An arginine projecting from a loop marked the binding site on the target, a diguanylate cyclase (GGDEF) domain-containing protein from Paraburkholderia. The site also included a largely nonpolar helical patch, a loop bearing tyrosine and histidine, and a helical stretch near the C terminus.

Target sequence: MLLEERVTQATHLAAHDELTGLPNRRLYAERFDQAVARASRDGSGFGFLVIDLNRFKLVNDTLGHQAGDNVLKAVSERFRSVLRGIDTLARTGGDEFTVILDGVSNLPDAEAVGDALRKSLDAPIMLADGPYHASASIGASVYPDDGLTQIQLHAVADERMYTGKEQYRIVSARYGQAIDHSSRA

The starting minibinder, of 67 residues: MTIFEFLLEKRGLYTEKQQKELYEMVNSEEYKKEFLEYVEKVEKEEGDVTETDILNLGLFFLKLRNQ

Backbone model:
């Protein structure tokens, strides 16, 4: 029993991000291979999301790394609350998350999950310095239509992040001009 | 509505200390110019800013002033 607990703890630490407790890149790669094997066997597909937190470096640079760490933890908890137990959410970079959506076989459905993830950030994150309003850029791809490998699916999702559901709210910042309300669209 | 009118309208999202600092900013043309330059720098480096961005940049700018 004690040895089994030590092995389980060591396996967890090798497979999970220390800050958020989410799967790290290694565990994510294993989960990705499993998703490919299942989808290939069943003739089915899965969804893939890449998520970048907007302006996260500015949080660290201005409010400090503890505030940034708290943002990452809060964001992780919110994303986890949106996703099903069969989905995999991982932290794959400093401000990057990736998601495997088991059984999601078309782009509109993957994008709908992306929208739910984005919406989960609507409520402010309460930091020591005040309320912070996180936002994320999210791109989606689907196996096998958009690729057969993690690299291919990630690249397509990245490309769609730049060209997909980018929502601009244009603010006239110059010299007290009225705010341009892109939210009316 | 100006950016400063927007911040005043949303002032309840800030602490009482920050609300006082916000009032000080909107009543100083030099202070307002500094904030607009900060927003412009972010816009130039990272693209168009949103209303949500303005709220965050307000928080950041008030923090920077207190350092």
């Amino acid at each position: 029993m004690l040895l089994e607990e030590r092995v389980t703890q060591a396996t967890h630490l090798a497979a999970h991000d220390e800050l958020t407790g989410l799967p790290n890149r290694r565990l994510y790669a294993e989960r990705f291979d499993q998703a490919v094997a299942r989808a290939s066997r069943d003739g089915s597909g899965f969804g893939f999301l890449v998520i970048d937190l907007n302006r996260f470096k500015l949080v660290n640079d201005t409010l400090g790394h503890q505030a940034g760490d708290n943002v990452l933890k809060a964001v992780s908890e919110r994303f986890r609350s949106v996703l099903r137990g069969i989905d995999t959410l991982a932290r794959t970079g400093g401000d990057e998350f990736t998601v495997i959506l088991d059984g999601v076989s078309n782009l509109p459905d993957a994008e709908a999950v992306g929208d739910a993830l984005r919406k989960s950030l609507d409520a402010p994150i309460m930091l020591a310095d005040g309320p912070y309003h996180a936002s994320a850029s999210i791109g989606a791809s689907v196996y096998p239509d958009d690729g057969l490998t993690q690299i291919q699916l990630h690249a397509v999702a990245d490309e769609r992040m730049y060209t997909g559901k980018e929502q601009y709210r244009i603010v006239s910042a110059r010299y007290g001009q009225a705010i341009d309300h892109s939210s009316r669209a | 509505m100006t950016i400063f009118e927007f911040l005043l309208e949303k002032r309840g999202l800030y602490t009482e200390k920050q609300q006082k600092e916000l009032y000080e900013m909107v009543n100083s043309e030099e202070y307002k110019k500094e904030f607009l330059e900060y927003v412009e720098k972010v816009e130039k480096e990272e693209g168009d800013v949103t209303e949500t961005d303005i709220l965050n940049l307000g928080l950041f700018f008030l923090k920077l002033r207190n350092q």

All structures were generated by a model and all binding effects were predicted from them, so nothing here was measured.

## Round 1

Binder glutamine 67 was mutated to aspartate, and the variant's predicted hold on the target was neither firmer nor looser than that of the starting design. This terminal glutamine had only grazed target Thr62, and aspartate made no lasting contact, suggesting that the chain end contributed little. The starting sequence remained the working design.

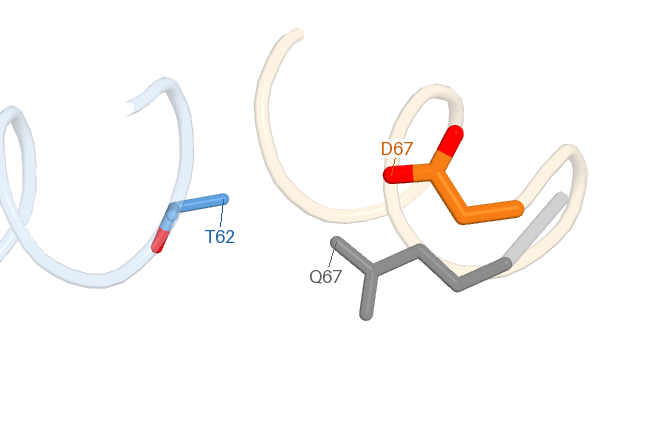
Glutamine 67 to aspartate beside target Thr62, with the old side chain in gray, the new one in orange and the target residue in blue. Here and below, any dashes link polar atoms that lie close in one sampled model; only those that persist from model to model count as bonds in the text.

## Round 2

Tyrosine 38 to threonine, in binder helix 3, was compared with the working design, and its predicted binding was worse. Tyrosine had brushed target Leu58 and Thr62, whereas threonine held no contact, and binder Leu59 also lost its packing against target Asp129. The large ring may have supported neighbouring interface residues despite its slight direct contact. Tyrosine was kept.

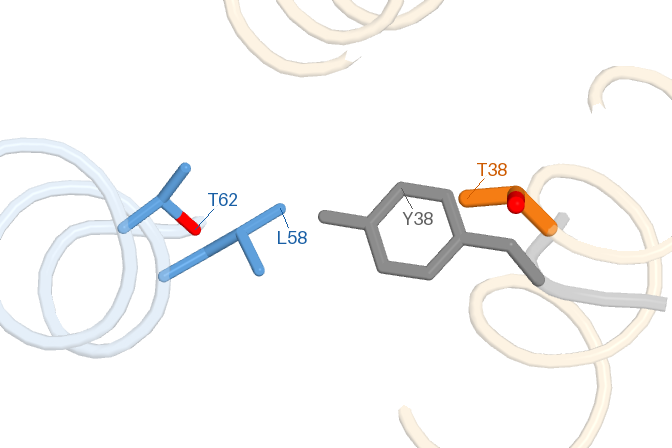
Tyrosine 38 to threonine, with target Leu58 and Thr62.

## Round 3

Mutation of glutamate 46 to arginine, in binder helix 3, was predicted to undermine the interaction. Glutamate had formed a salt bridge with target Arg55. Arginine instead lay against target Leu58 and brought its positive charge close to target Lys57. Exchanging an attraction for a repulsion probably explained the loss, and the mutation was discarded.

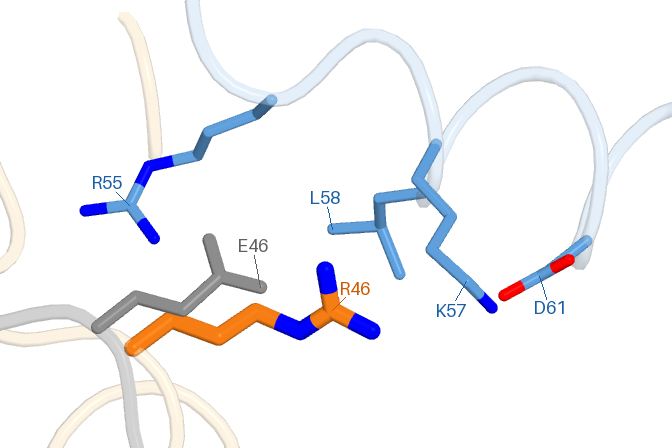
Glutamate 46 to arginine, with target Arg55, Lys57, Leu58 and Asp61.

## Round 4

Methionine 1 to isoleucine was expected to leave the binder about as potent at binding as the working design. The N-terminal backbone lost its hydrogen bond to the backbone of target Ile179, and the salt bridge between binder Glu46 and target Arg55 also disappeared. Neither bond therefore seemed indispensable. The mutation was not adopted.

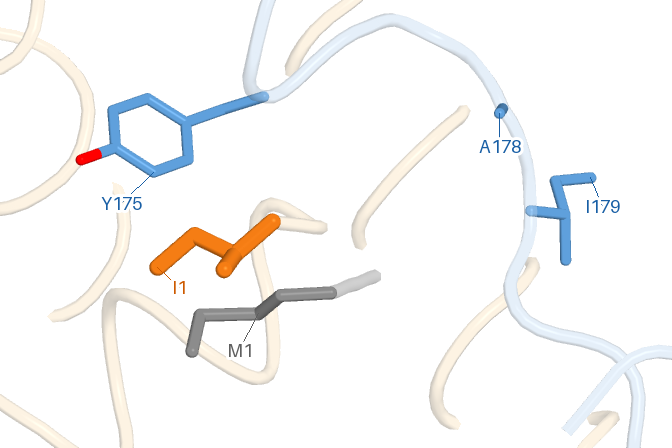
Methionine 1 to isoleucine, with target Tyr175, Ala178 and Ile179.

## Round 5

With leucine 36 to isoleucine and aspartate 48 to glutamate, the binder's modelled hold was about as firm as that of the working design. In helix 3, Ile36 only skimmed target Ala173 and Tyr175, against which leucine had packed. In the following loop, the longer Glu48 kept a backbone hydrogen bond to target Arg55 and reached target Ile170. Binder Met1 also gained a backbone bond with target Ala178. Gains and losses may have cancelled, and neither mutation was retained.

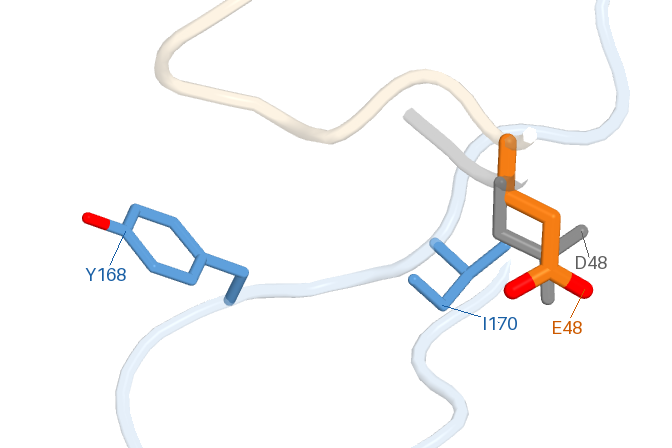
Aspartate 48 to glutamate, with target Tyr168 and Ile170.

## Round 6

A variant combining isoleucine 3 to lysine with phenylalanine 60 to leucine was predicted to bind worse than the working design. In binder helix 1, Lys3 exchanged packing on target Val171 for a salt bridge with target Asp180. In helix 4, Phe60 had spanned target Leu58, Val59, Thr62, Leu63 and Tyr132, but the smaller leucine missed Val59 and Tyr132. The binder also shifted on the target. Poorer filling of this patch was a plausible cause, although the mutations were not separated. Both were dropped.

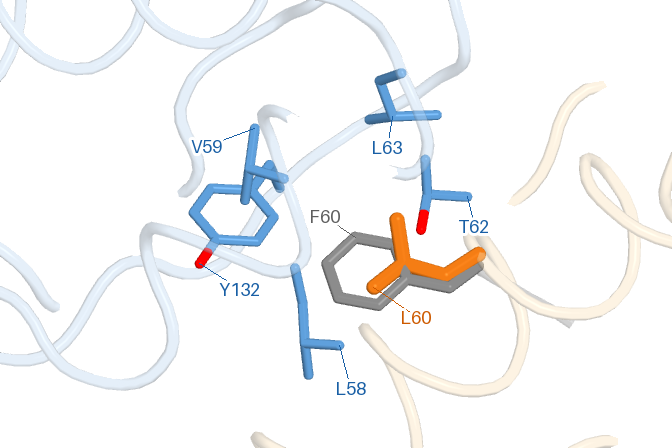
Phenylalanine 60 to leucine, with target Leu58, Val59, Thr62, Leu63 and Tyr132.

## Round 7

Together, phenylalanine 60 to methionine and leucine 64 to serine, both in binder helix 4, weakened the computed interaction. Flexible methionine still covered the target's helical patch but missed Tyr132, while the small, polar serine gave up leucine's contact with target Thr62. Either loss of nonpolar packing could have been responsible, and neither mutation was kept.

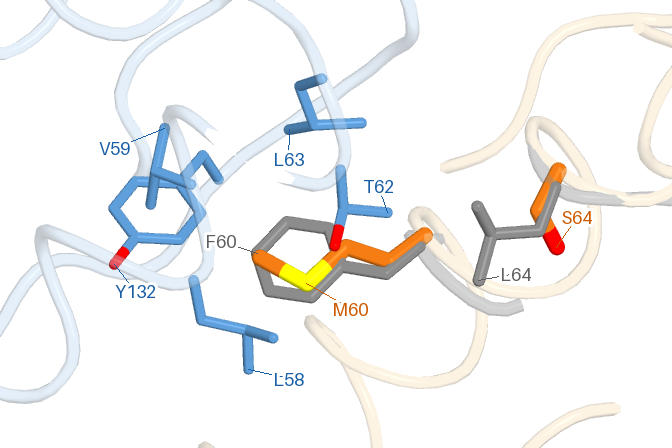
Phenylalanine 60 to methionine and leucine 64 to serine, with target Leu58, Val59, Thr62, Leu63 and Tyr132.

## Round 8

Methionine 1 to isoleucine, tyrosine 38 to glutamate and glutamate 51 to aspartate were jointly predicted to make the binder less potent at binding. Ile1 lost the backbone bond to target Ile179, and Asp51, in helix 4, touched the target's C-terminal stretch only lightly, as glutamate had. Glu38 made no stable contact, and binder Leu59 again left target Asp129. The resemblance to round 2 pointed to the missing tyrosine, without excluding an effect of Asp51. The working design was unchanged.

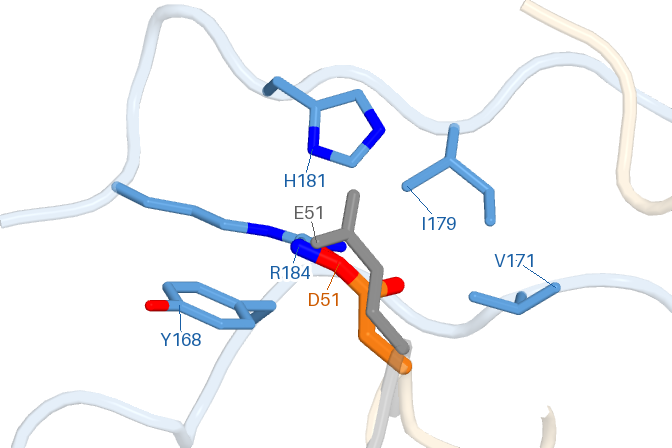
Glutamate 51 to aspartate, with target Tyr168, Val171, Ile179, His181 and Arg184.

## Round 9

With arginine 11 to alanine and serine 28 to asparagine, the binder's predicted hold was firmer than that of the working design. Neither position 11, in helix 1, nor position 28, in a loop, steadily contacted the target before or after. Elsewhere, binder Glu43 gained a hydrogen bond to the backbone of target Ala173, but the contacts did not reveal how either mutation might have helped. Both entered the working design.

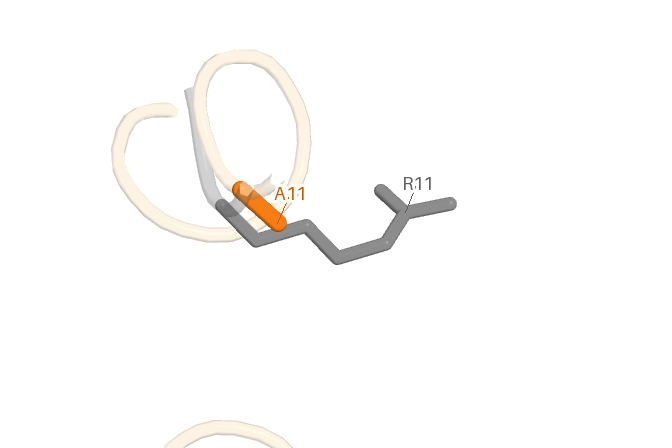
Arginine 11 to alanine, with no target residue near enough to be drawn.

## Round 10

Glutamate 46 to arginine was assessed against the new working design, and its computed binding was worse. Here the backbone of binder Glu46 had hydrogen-bonded to target Arg55, whereas arginine pressed against that residue, bringing like charges together. The binder moved, with Ile3 leaving target Val171, and Val39 and Glu40 leaving target Ala173. As in round 3, repulsion was the likely cause, and glutamate stayed.

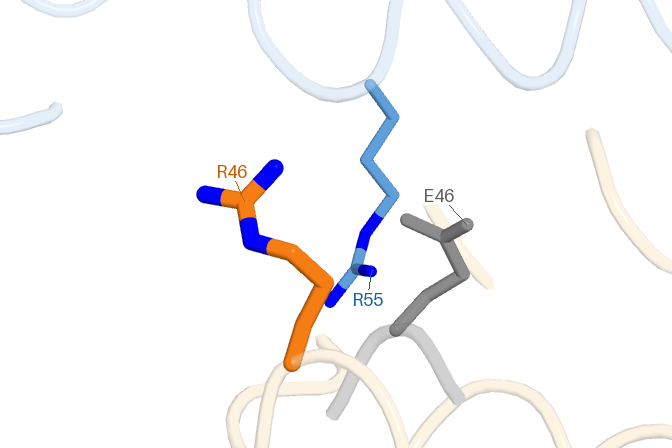
Glutamate 46 to arginine, with target Arg55.

## Round 11

Tyrosine 38 to arginine with leucine 59 to tyrosine severely undermined the predicted interaction. Binder Arg38 found no lasting partner. In helix 4, Leu59 had rested on target Gly130, while the bulkier tyrosine also reached target Leu63, Leu127 and Pro131. However, binder Ile3, Glu43 and Leu64 lost their respective contacts with target Val171, Ala173 and Thr62. Crowding at position 59 may have compounded the removal of Tyr38. Both mutations were rejected.

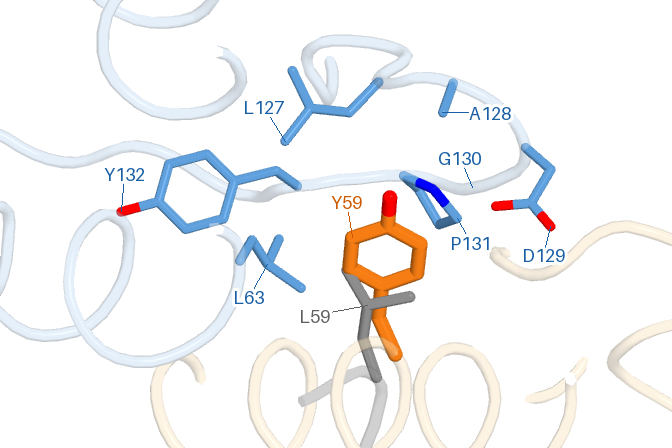
Leucine 59 to tyrosine, with target Leu63 and Leu127 through Tyr132.

## Round 12

Leucine 36 to methionine with phenylalanine 60 to leucine was expected to lower binding potency relative to the working design. Binder Met36 lost the contact with target Tyr175, and Leu60 again fell short of target Val59 and Tyr132. The binder resettled, losing packing on target Val171 and Ala173. This echoed round 6, though a second mutation again obscured the cause. Neither was carried forward.

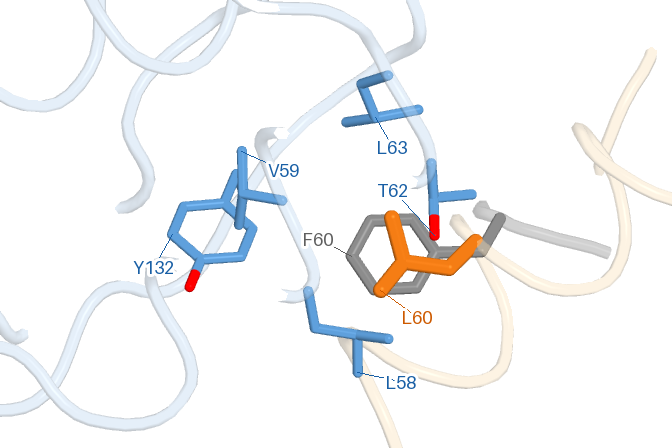
Phenylalanine 60 to leucine, with target Leu58, Val59, Thr62, Leu63 and Tyr132.

## Round 13

Valine 49 to asparagine gave a firmer predicted hold than the working design had. In the loop between binder helices 3 and 4, valine had bonded backbone to backbone with target Val171. Asparagine instead hydrogen-bonded to target Arg55, whose guanidinium group is well suited to an amide oxygen. Binder Glu46 switched from hydrogen bonding to packing against Arg55, and binder Val39 and Glu43 released target Ala173. The new polar contact apparently outweighed these losses, and Asn49 was adopted.

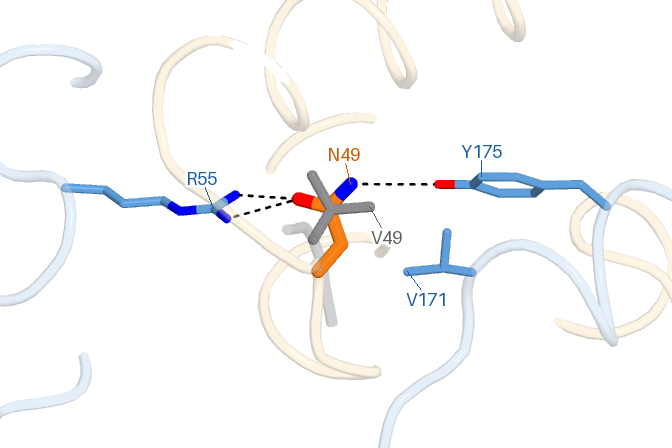
Valine 49 to asparagine, with target Arg55, Val171 and Tyr175.

## Round 14

A variant carrying glutamate 40 to lysine, glycine 58 to phenylalanine and leucine 59 to valine was predicted to bind better than the working design. In binder helix 3, Lys40 lay against target Ile179, where glutamate had lacked a partner. Phe58 made no steady contact, although replacing glycine may have stabilized helix 4. The smaller binder Val59 kept target Asp129 but released Gly130 and Tyr132, and binder Tyr14 settled onto target Pro131. No single mutation could be credited, and all three were retained.

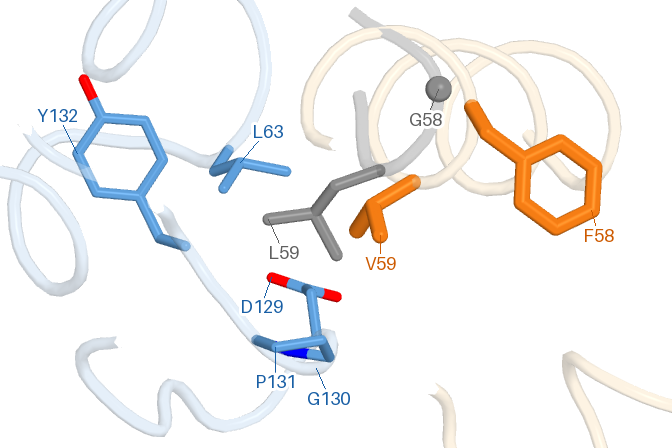
Leucine 59 to valine and glycine 58 to phenylalanine, with target Leu63 and Asp129 through Tyr132.

## Round 15

Mutation of binder valine 59 to lysine greatly weakened the modelled interaction. Lysine exchanged packing on target Asp129 for hydrogen bonds to the backbone of target Gly130 and Pro131. Binder Tyr14 lost Pro131, and the packing of binder Lys63 moved from Asp129 to target Thr62. The long, charged side chain probably disturbed the fit around this loop, as tyrosine may have done in round 11. Valine was kept.

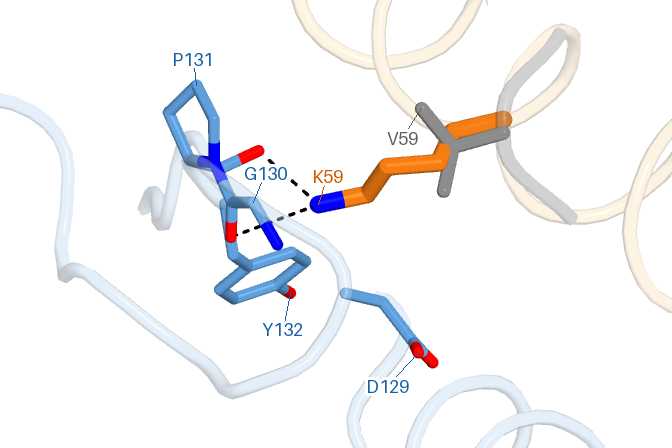
Valine 59 to lysine, with target Asp129, Gly130, Pro131 and Tyr132.

## Round 16

Leucine 64 to isoleucine left the binder's predicted potency about equal to that of the working design. Both isomers packed against target Thr62 from helix 4, suggesting that this contact tolerated a change in branching. Leucine remained.

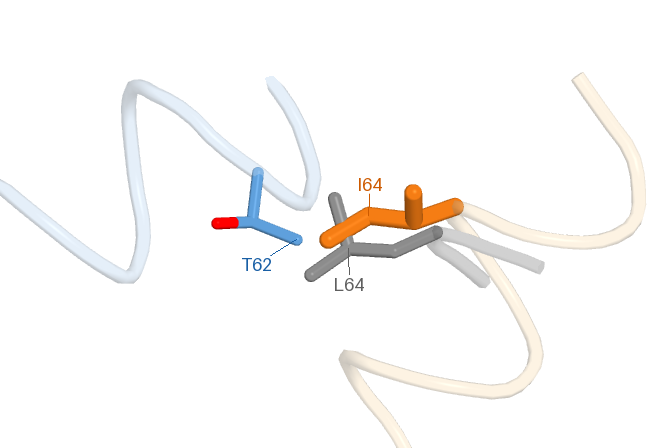
Leucine 64 to isoleucine, with target Thr62.

## Round 17

With glutamate 5 to glutamine and tyrosine 14 to lysine, the binder's predicted hold was far looser than that of the working design. Glu5, in helix 1, had made no regular contact, whereas the loop residue Tyr14 had rested on target Pro131. Aromatic rings pack favorably against proline, so losing this pair may have mattered. The variant could not be placed reliably on the target, however, leaving its contacts unknown. Both mutations were discarded.

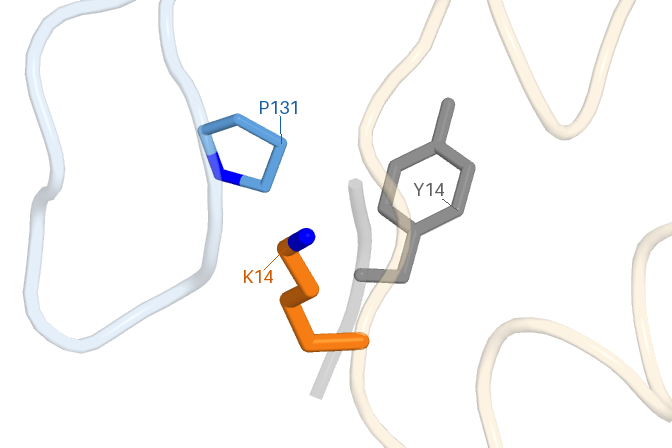
Tyrosine 14 to lysine, with target Pro131.

## Round 18

Lysine 32 to proline with phenylalanine 60 to tyrosine was compared with the working design, and predicted binding was worse. Binder position 32 had no stable contact in either form, but proline could have distorted helix 3. Tyr60 kept the helical patch yet lost target Tyr132, perhaps because its hydroxyl fitted poorly. The binder shifted, and its Glu51 gained packing on target Tyr168. Either mutation could have been at fault, and neither was kept.

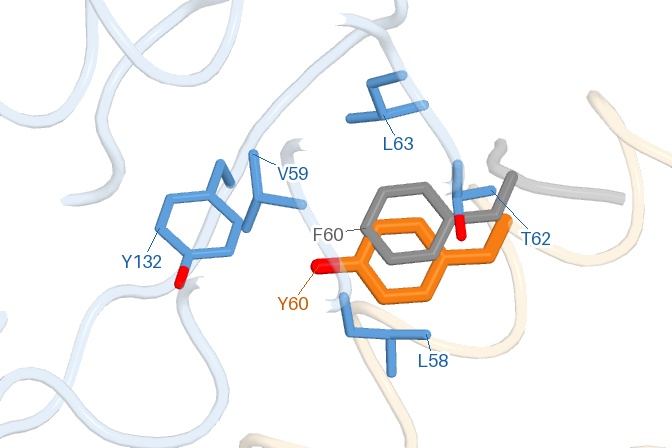
Phenylalanine 60 to tyrosine, with target Leu58, Val59, Thr62, Leu63 and Tyr132.

## The final design

The best design was that of round 14, which carried Ala11, Asn28, Lys40, Asn49, Phe58 and Val59. Its predicted binding was far better than that of the starting design, and its interface was modelled with confidence.

Final sequence: MTIFEFLLEKAGLYTEKQQKELYEMVNNEEYKKEFLEYVKKVEKEEGDNTETDILNLFVFFLKLRNQ

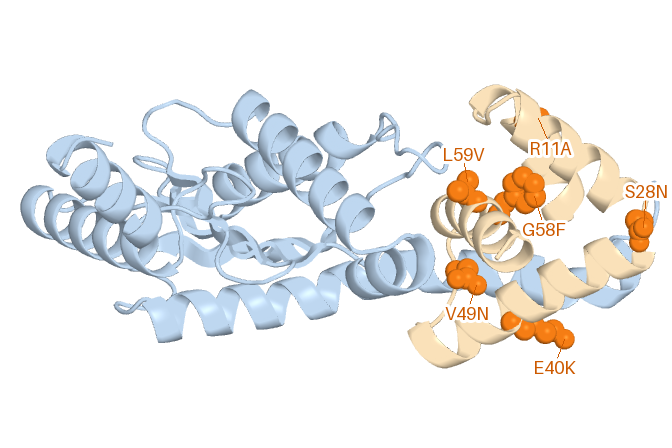
The whole final complex, with the target in pale blue, the binder in pale orange and side chains that differ from the start as orange spheres.

The predictions favored acidic and neutral polar partners around target Arg55: an amide at binder position 49 and glutamate at 46, alongside the salt bridge from Asp53. On helix 4, they favored phenylalanine at 60, the only residue tried there that bridged the target's helical patch and Tyr132, although every replacement came with another mutation. Leucine or isoleucine at 64 suited target Thr62.

Along the target loop from Asp129 to His133, the favored design placed a compact aliphatic residue at 59 and tyrosine at 14. Binder Gln18 and Asn56 hydrogen-bonded to this loop's backbone and Lys63 paired with Asp129, though these residues, like Asp53, were never varied. Contacts with the target's C-terminal stretch were more changeable, ending with binder Ile3, Phe6 and Glu51 on Tyr175, and Leu36 and Lys40 on Ile179.

The predictions argued against arginine at binder position 46, a long or bulky polar residue at 59, and removal of the Tyr38 ring. With less certainty, they also disfavored replacing Phe60 or Tyr14.